# Tuning a two-helix minibinder against a GntR C-terminal domain

The binder covers a mostly helical surface on a GntR C-terminal domain-containing protein from Eubacteriales. Valines, leucines, isoleucines and a phenylalanine form a long nonpolar strip, with a serine near its middle and lysines and amide side chains at one end. Every structure and binding effect described here is computed, and none is measured.

Target sequence: MIEPDIAALACANATAGQLAQLKVLCDEVEMLYTQGHDHIQKDVEFHSYIAKISGNMVVERLIPVINTSVVVFANITYRRLMNETIETHRAIVSCIEKRDAVGAKCAMNMHLTYNRQAIMELITEQKSKNKIKKNTSDV

Starting binder: SSGDDDEARKLFKKLEELVAKLIKLEKKFEEAEDDDDDDDEEKVELLIEIFELMEEIFELAEKLLKAQ

The binder has 68 residues, with two helices joined by an acidic loop. Each design changes the parent sequence, meaning the best sequence so far, and is compared with it.

## 1. L64H and Q68F

The L64H/Q68F variant is predicted to be a worse binder than the parent sequence. L64, late in helix 2, only grazes target V58 and L62, whereas H64 rests against target V58. The binder's last residue meets that same valine as either glutamine or phenylalanine, so the exposed aromatic ring finds no new partner. These contacts do not explain the decline, and neither change is kept.

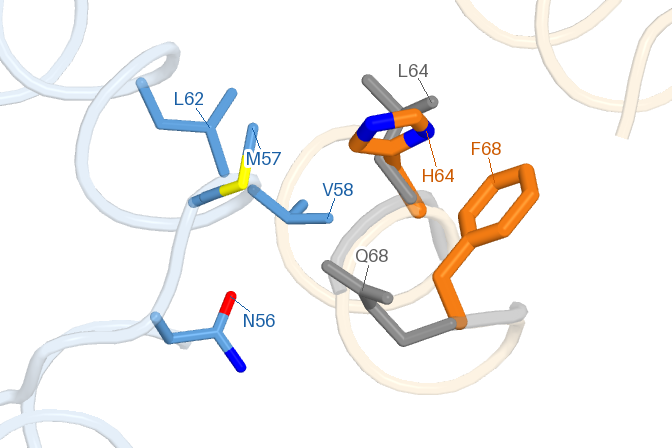
L64H and Q68F near target N56, V58 and L62, with old side chains in gray, new ones in orange and target residues in blue. Each close-up shows one of several predicted models, with close polar atoms joined by dashes; the text goes by what most predictions agree on, which may be fewer bonds.

## 2. E26R, L47F and I57K

Together, E26R, L47F and I57K are predicted to reduce affinity sharply. In the parent sequence, E26 on helix 1 touches target V72 and hydrogen-bonds to target N75. On helix 2, L47 sits among target I76, L122 and I123, while I57 skims target V65. The variant cannot be placed reliably on the target. Crowding by the phenylalanine or the added positive charge could be responsible. The parent sequence stays.

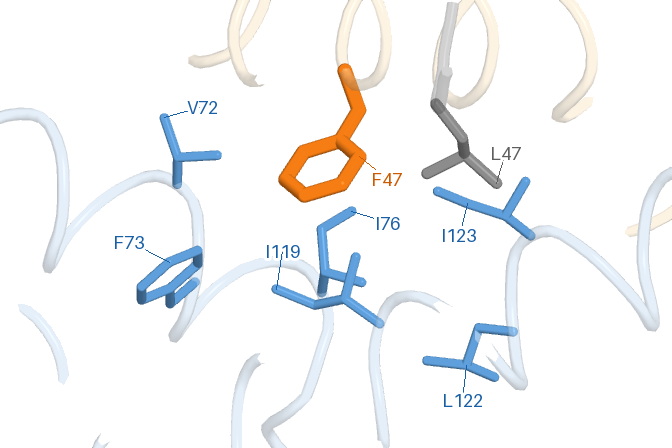
L47F among target I76, I119, L122 and I123.

## 3. I57M

Predicted binding by the I57M variant surpasses that of the parent sequence. Like isoleucine, methionine makes only marginal contact with target V65, and the differences appear elsewhere. Binder L15 now meets target V65, and binder E62 touches target I2 and is no longer close to the like charge of target D5. Binder L65 loses its hold on target I2. The flexible, unbranched side chain may let the helices settle differently. I57M is carried forward.

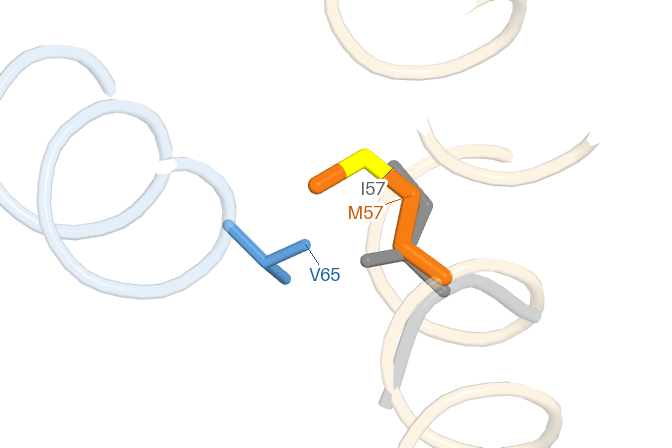
I57M beside target V65.

## 4. E33Y and E62D

The E33Y/E62D variant is modelled as about as good a binder as the parent sequence. E33 on helix 1 has no lasting partner, while Y33 lies against target R79 and hydrogen-bonds to it. Shortening E62, however, removes its hydrogen bond to the backbone of target M1 and its contacts with target M1 and I2, leaving a carboxylate near target D5. Gain and loss may cancel. Neither change is kept.

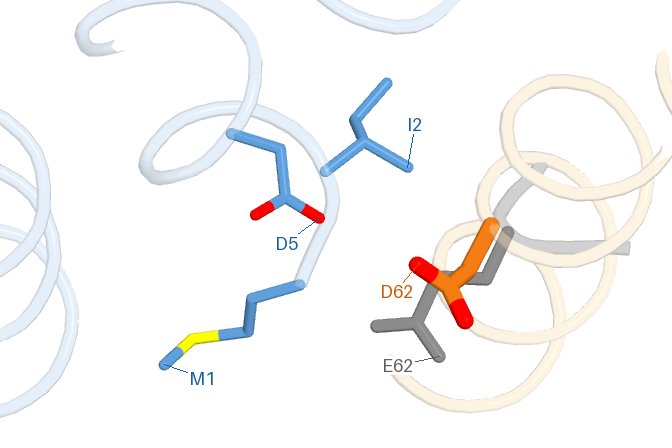
E62D near target M1, I2 and D5.

## 5. L47E, I48F and L65H

L47E, I48F and L65H are expected to lower affinity greatly, and the variant has no dependable binding pose. In the parent sequence, L47 and I48 both contact target I123, and L65 lightly brushes the patch around target V58. Burying a carboxylate in the nonpolar site of L47 is probably costly, although its effect is not separated from the others. All three are dropped.

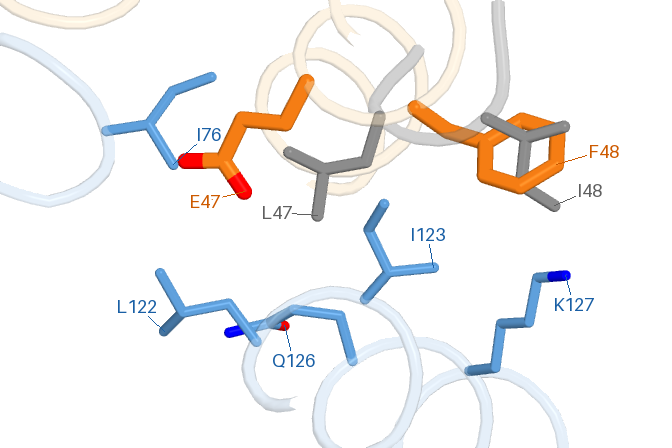
L47E and I48F with target I76, L122, I123 and K127.

## 6. F12Y and M54H

With F12Y and M54H, computed binding exceeds that of the parent sequence. Y12 on helix 1 keeps the contact with target R61 but loses target L62. H54, midway along helix 2, stays against target S69 and F73, gives up target V72, and adds a hydrogen bond to the serine. Binder F58 also trades target F73 for I2 and V65, and binder L65 regains target I2.

Pairing a hydroxyl in otherwise nonpolar surroundings is a plausible source of the gain, but neither change is tested alone. Both are carried forward.

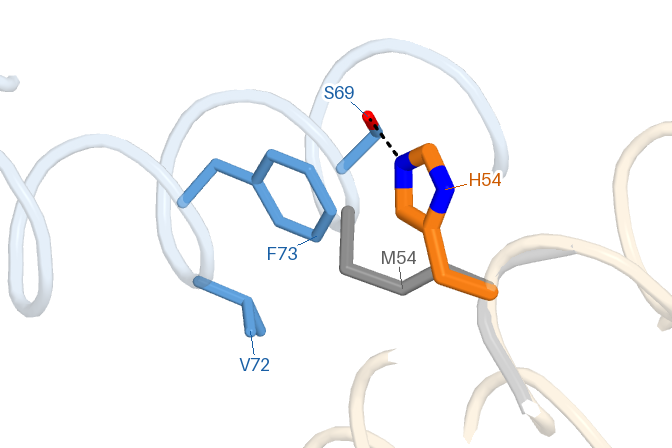
M54H facing target S69, V72 and F73.

## 7. Y12L, V19T and Q68L

The Y12L/V19T/Q68L variant is predicted to bind less well than the parent sequence. L12 hardly reaches target R61, which the tyrosine ring lies against. The more polar T19 keeps target T68 but loses V65, as binder M57 also does. L68 still meets target V58 but cannot make the glutamine's hydrogen bond to target N56. A new contact between binder L64 and target V58 apparently does not compensate, and the parent sequence stays.

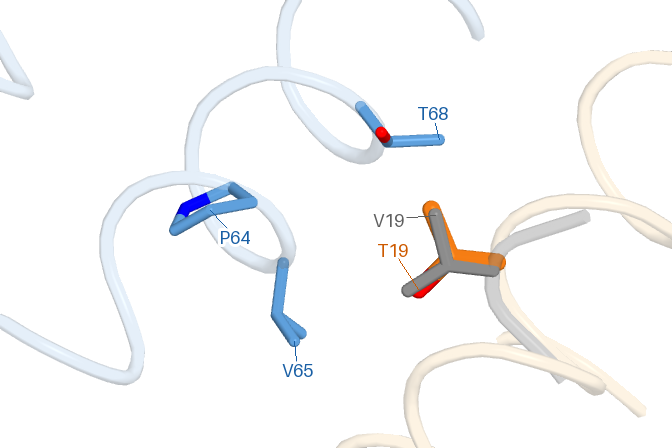
V19T near target P64, V65 and T68.

## 8. I23V, D40Q and M57R

I23V, D40Q and M57R are predicted to weaken affinity by a wide margin. The smaller V23 nearly loses target T68. Q40, at the start of helix 2, retains a backbone hydrogen bond to target N130 and leans on that residue, but lacks the aspartate's salt bridge to target K133. R57 keeps target V65 and hydrogen-bonds to target S69, while binder H54 loses its own bond there, which suggests competition for the serine. Binder L22 and F58 also lose target V72 and V65, respectively. Nothing is kept.

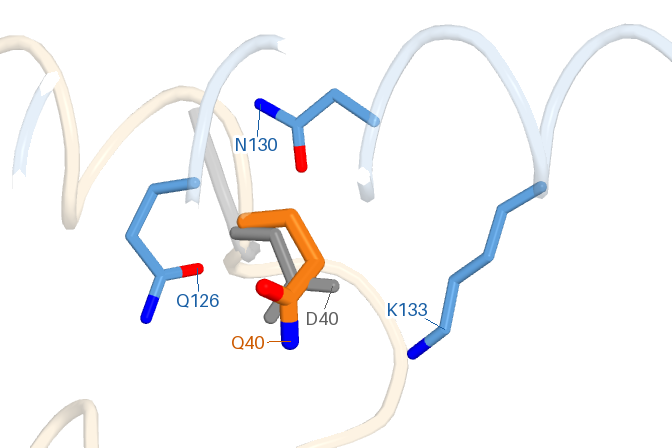
D40Q beside target Q126, N130 and K133.

## 9. V44I, I50Y and A61D

Modelled binding by the V44I/I50Y/A61D variant falls far behind that of the parent sequence, and its placement is uncertain. Before the changes, V44 contacts target Q126 and K127, I50 contacts target I76, and A61 fits against target I2 and L62. Each replacement is larger, and D61 brings charge to a nonpolar patch, so both crowding and charge burial are possible causes. The changes are discarded.

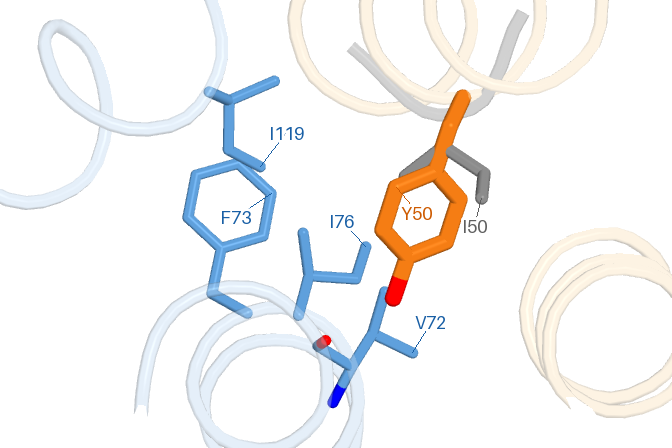
I50Y, laid onto the parent sequence's pose, near target V72, F73, I76 and I119.

## 10. D40Y

The D40Y variant is predicted to be a far worse binder than the parent sequence. D40 makes a backbone hydrogen bond to target N130 and a salt bridge to target K133. Tyrosine removes the charge, which may matter in this sequence, but no trustworthy pose emerges to show what the ring does. The parent sequence is unchanged.

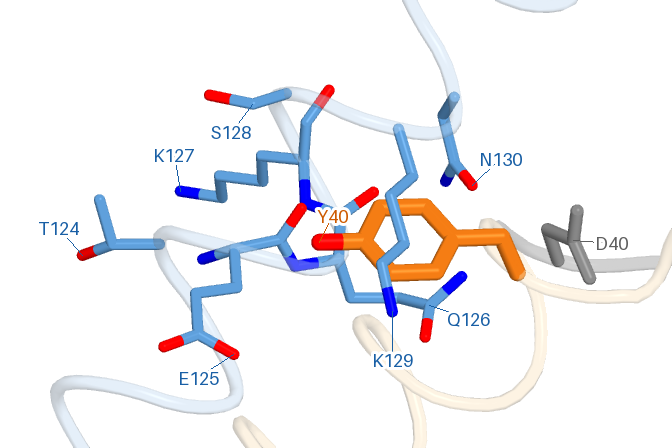
D40Y, laid onto the parent sequence's pose, near target Q126, K129 and N130.

## 11. D40Y, I48E and F51L

Combined, D40Y, I48E and F51L are predicted to enhance affinity. Y40 replaces the aspartate's polar links with contacts along target Q126, K129, N130 and K133. E48 exchanges the isoleucine's contact with target I123 for a salt bridge to target K127. L51 keeps target I119 and swaps R116 and M120 for F73. Binder D38 gains a backbone hydrogen bond to target K133 and binder L47 reaches target I119, while binder E55 loses its salt bridge to target R116 and binder M57 loosens from target V65.

Since D40Y alone fares so poorly, its effect depends on the accompanying changes. E48 may restore negative charge near the target's lysines, or the smaller L51 may let the helix reseat. All three are carried forward.

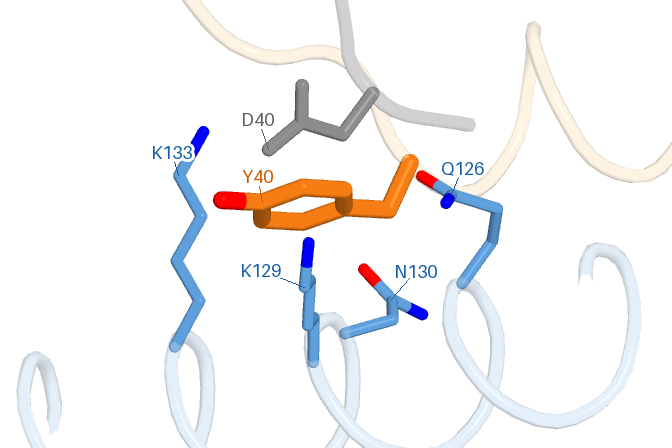
D40Y alongside target Q126, K129, N130 and K133.

## 12. E41H, M57P and Q68R

Predicted binding with E41H, M57P and Q68R trails far behind that of the parent sequence. H41 loses the glutamate's hydrogen bond to target N130 and salt bridge to target K134. P57 and R68 have no stable partners, whereas M57 grazes target V65 and Q68 meets target V58. Proline probably also distorts helix 2. Binder F58 gains target M1, but binder D38 and Y40 lose target K133, and binder L22 loses target V72. None of the changes is kept.

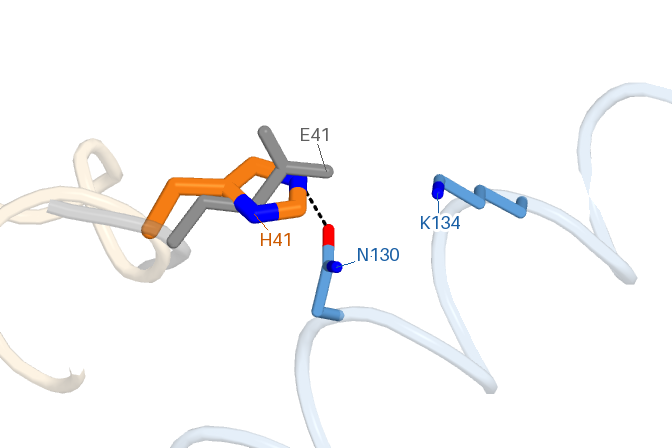
E41H near target N130 and K134.

## 13. I23V, V44L and Q68K

The I23V/V44L/Q68K variant is expected to be a weaker binder than the parent sequence. Valine again scarcely reaches target T68, and K68 gives up target V58. L44 retains target K127 while shifting from Q126 to I123. The thinner contact at binder positions 23 and 68 may account for the decline. The parent sequence stays.

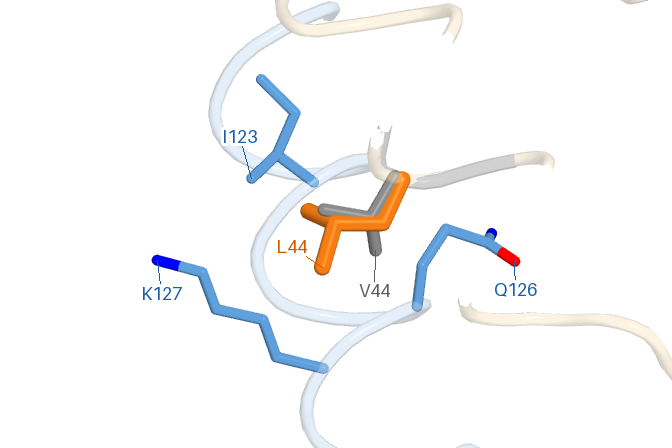
V44L beside target I123, Q126 and K127.

## 14. A8M and E55D

A8M and E55D are predicted to leave affinity about the same. Position 8 on helix 1 makes no persistent target contact with either side chain. D55 forms a salt bridge to target R116 that E55 lacks in the parent sequence. Binder L51 moves from target F73 to R116, and binder M57 regains target V65. The salt bridge may yield little because water competes for both charges. Neither change is adopted.

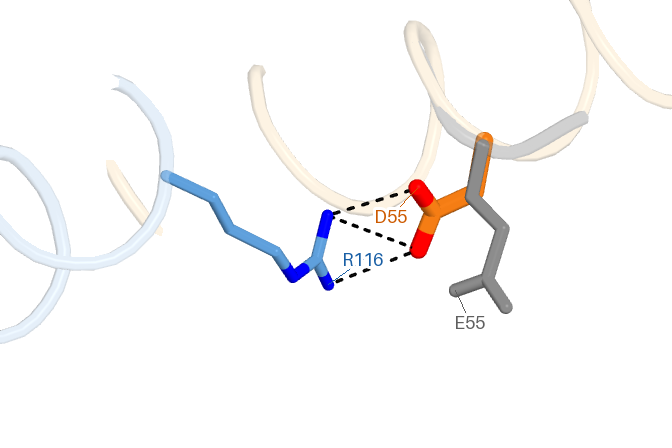
E55D next to target R116.

## 15. Y12A, L47M and E48F

Computed binding by the Y12A/L47M/E48F variant is far below that of the parent sequence, with no reliable pose. Alanine removes the ring that meets target R61, and phenylalanine cannot form the salt bridge to target K127. Methionine alters the side chain seated among target I76, I119, L122 and I123. Any of these could contribute, and all are dropped.

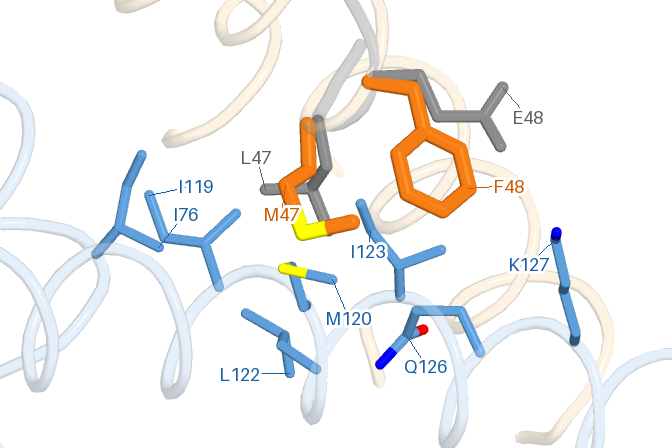
L47M and E48F, laid onto the parent sequence's pose, with target I76, I119, L122, I123 and K127.

## 16. D38W, L51S and H54Y

The D38W/L51S/H54Y variant is predicted to be a much poorer binder than the parent sequence. In the loop, W38 loses the backbone hydrogen bond to target K133. The small, polar S51 leaves target F73 and only skims I119, probably leaving nonpolar surface poorly covered. Y54 still touches target S69 and F73 but lacks the histidine's hydrogen bond, and binder Y40 loses target Q126. These changes are not kept.

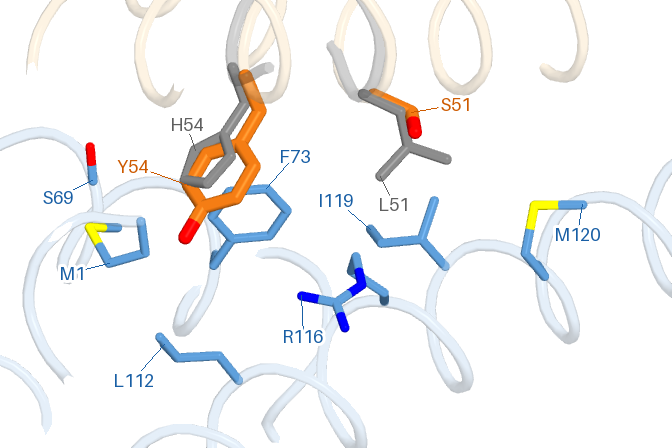
H54Y and L51S near target S69, F73, R116 and I119.

## What the target wants from a binder

The best sequence overall is design 11, which is predicted to bind far better than the start. It carries F12Y, D40Y, I48E, F51L, M54H and I57M.

Final binder: SSGDDDEARKLYKKLEELVAKLIKLEKKFEEAEDDDDDDYEEKVELLEEILELHEEMFELAEKLLKAQ

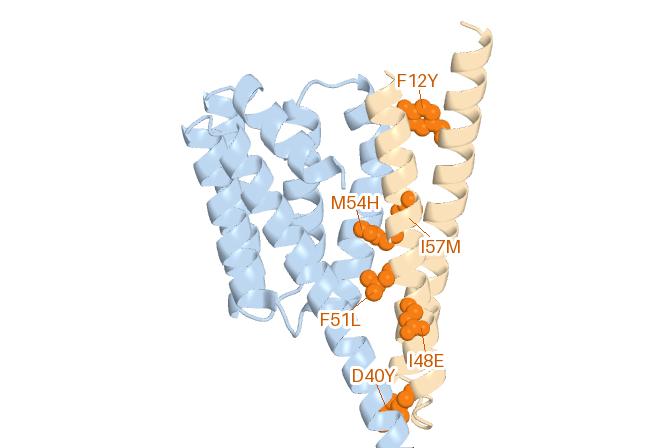
The final complex, with the target in pale blue, the binder in pale orange and side chains that differ from the start as orange spheres.

The predictions favor a closely fitted nonpolar face on helix 2. Binder L47, I50 and L51 cover the patch formed by target F73, I76, I119, L122 and I123, while binder F58, A61 and L65 gather around target I2. Helix 1 adds an aromatic ring at position 12 against target R61, and aliphatic L15, V19, L22 and I23 along target V65, T68 and V72. Methionine is preferred to isoleucine at binder position 57, despite little direct contact.

Polar residues are favored where they have partners: binder H54 with target S69, binder E62 with the backbone of target M1, and binder D37, E41 and E48 with target K133, K134 and K127, respectively. Tyrosine at binder position 40 appears in an improved design only alongside E48 and L51.

The predictions argue against adding charge or bulk to the fitted nonpolar face, shrinking binder residues 12 or 23, putting serine at 51, placing lysine, arginine or proline at 57, and replacing L47 or Q68. These cautions come from combined changes, so the share of any single position remains an inference.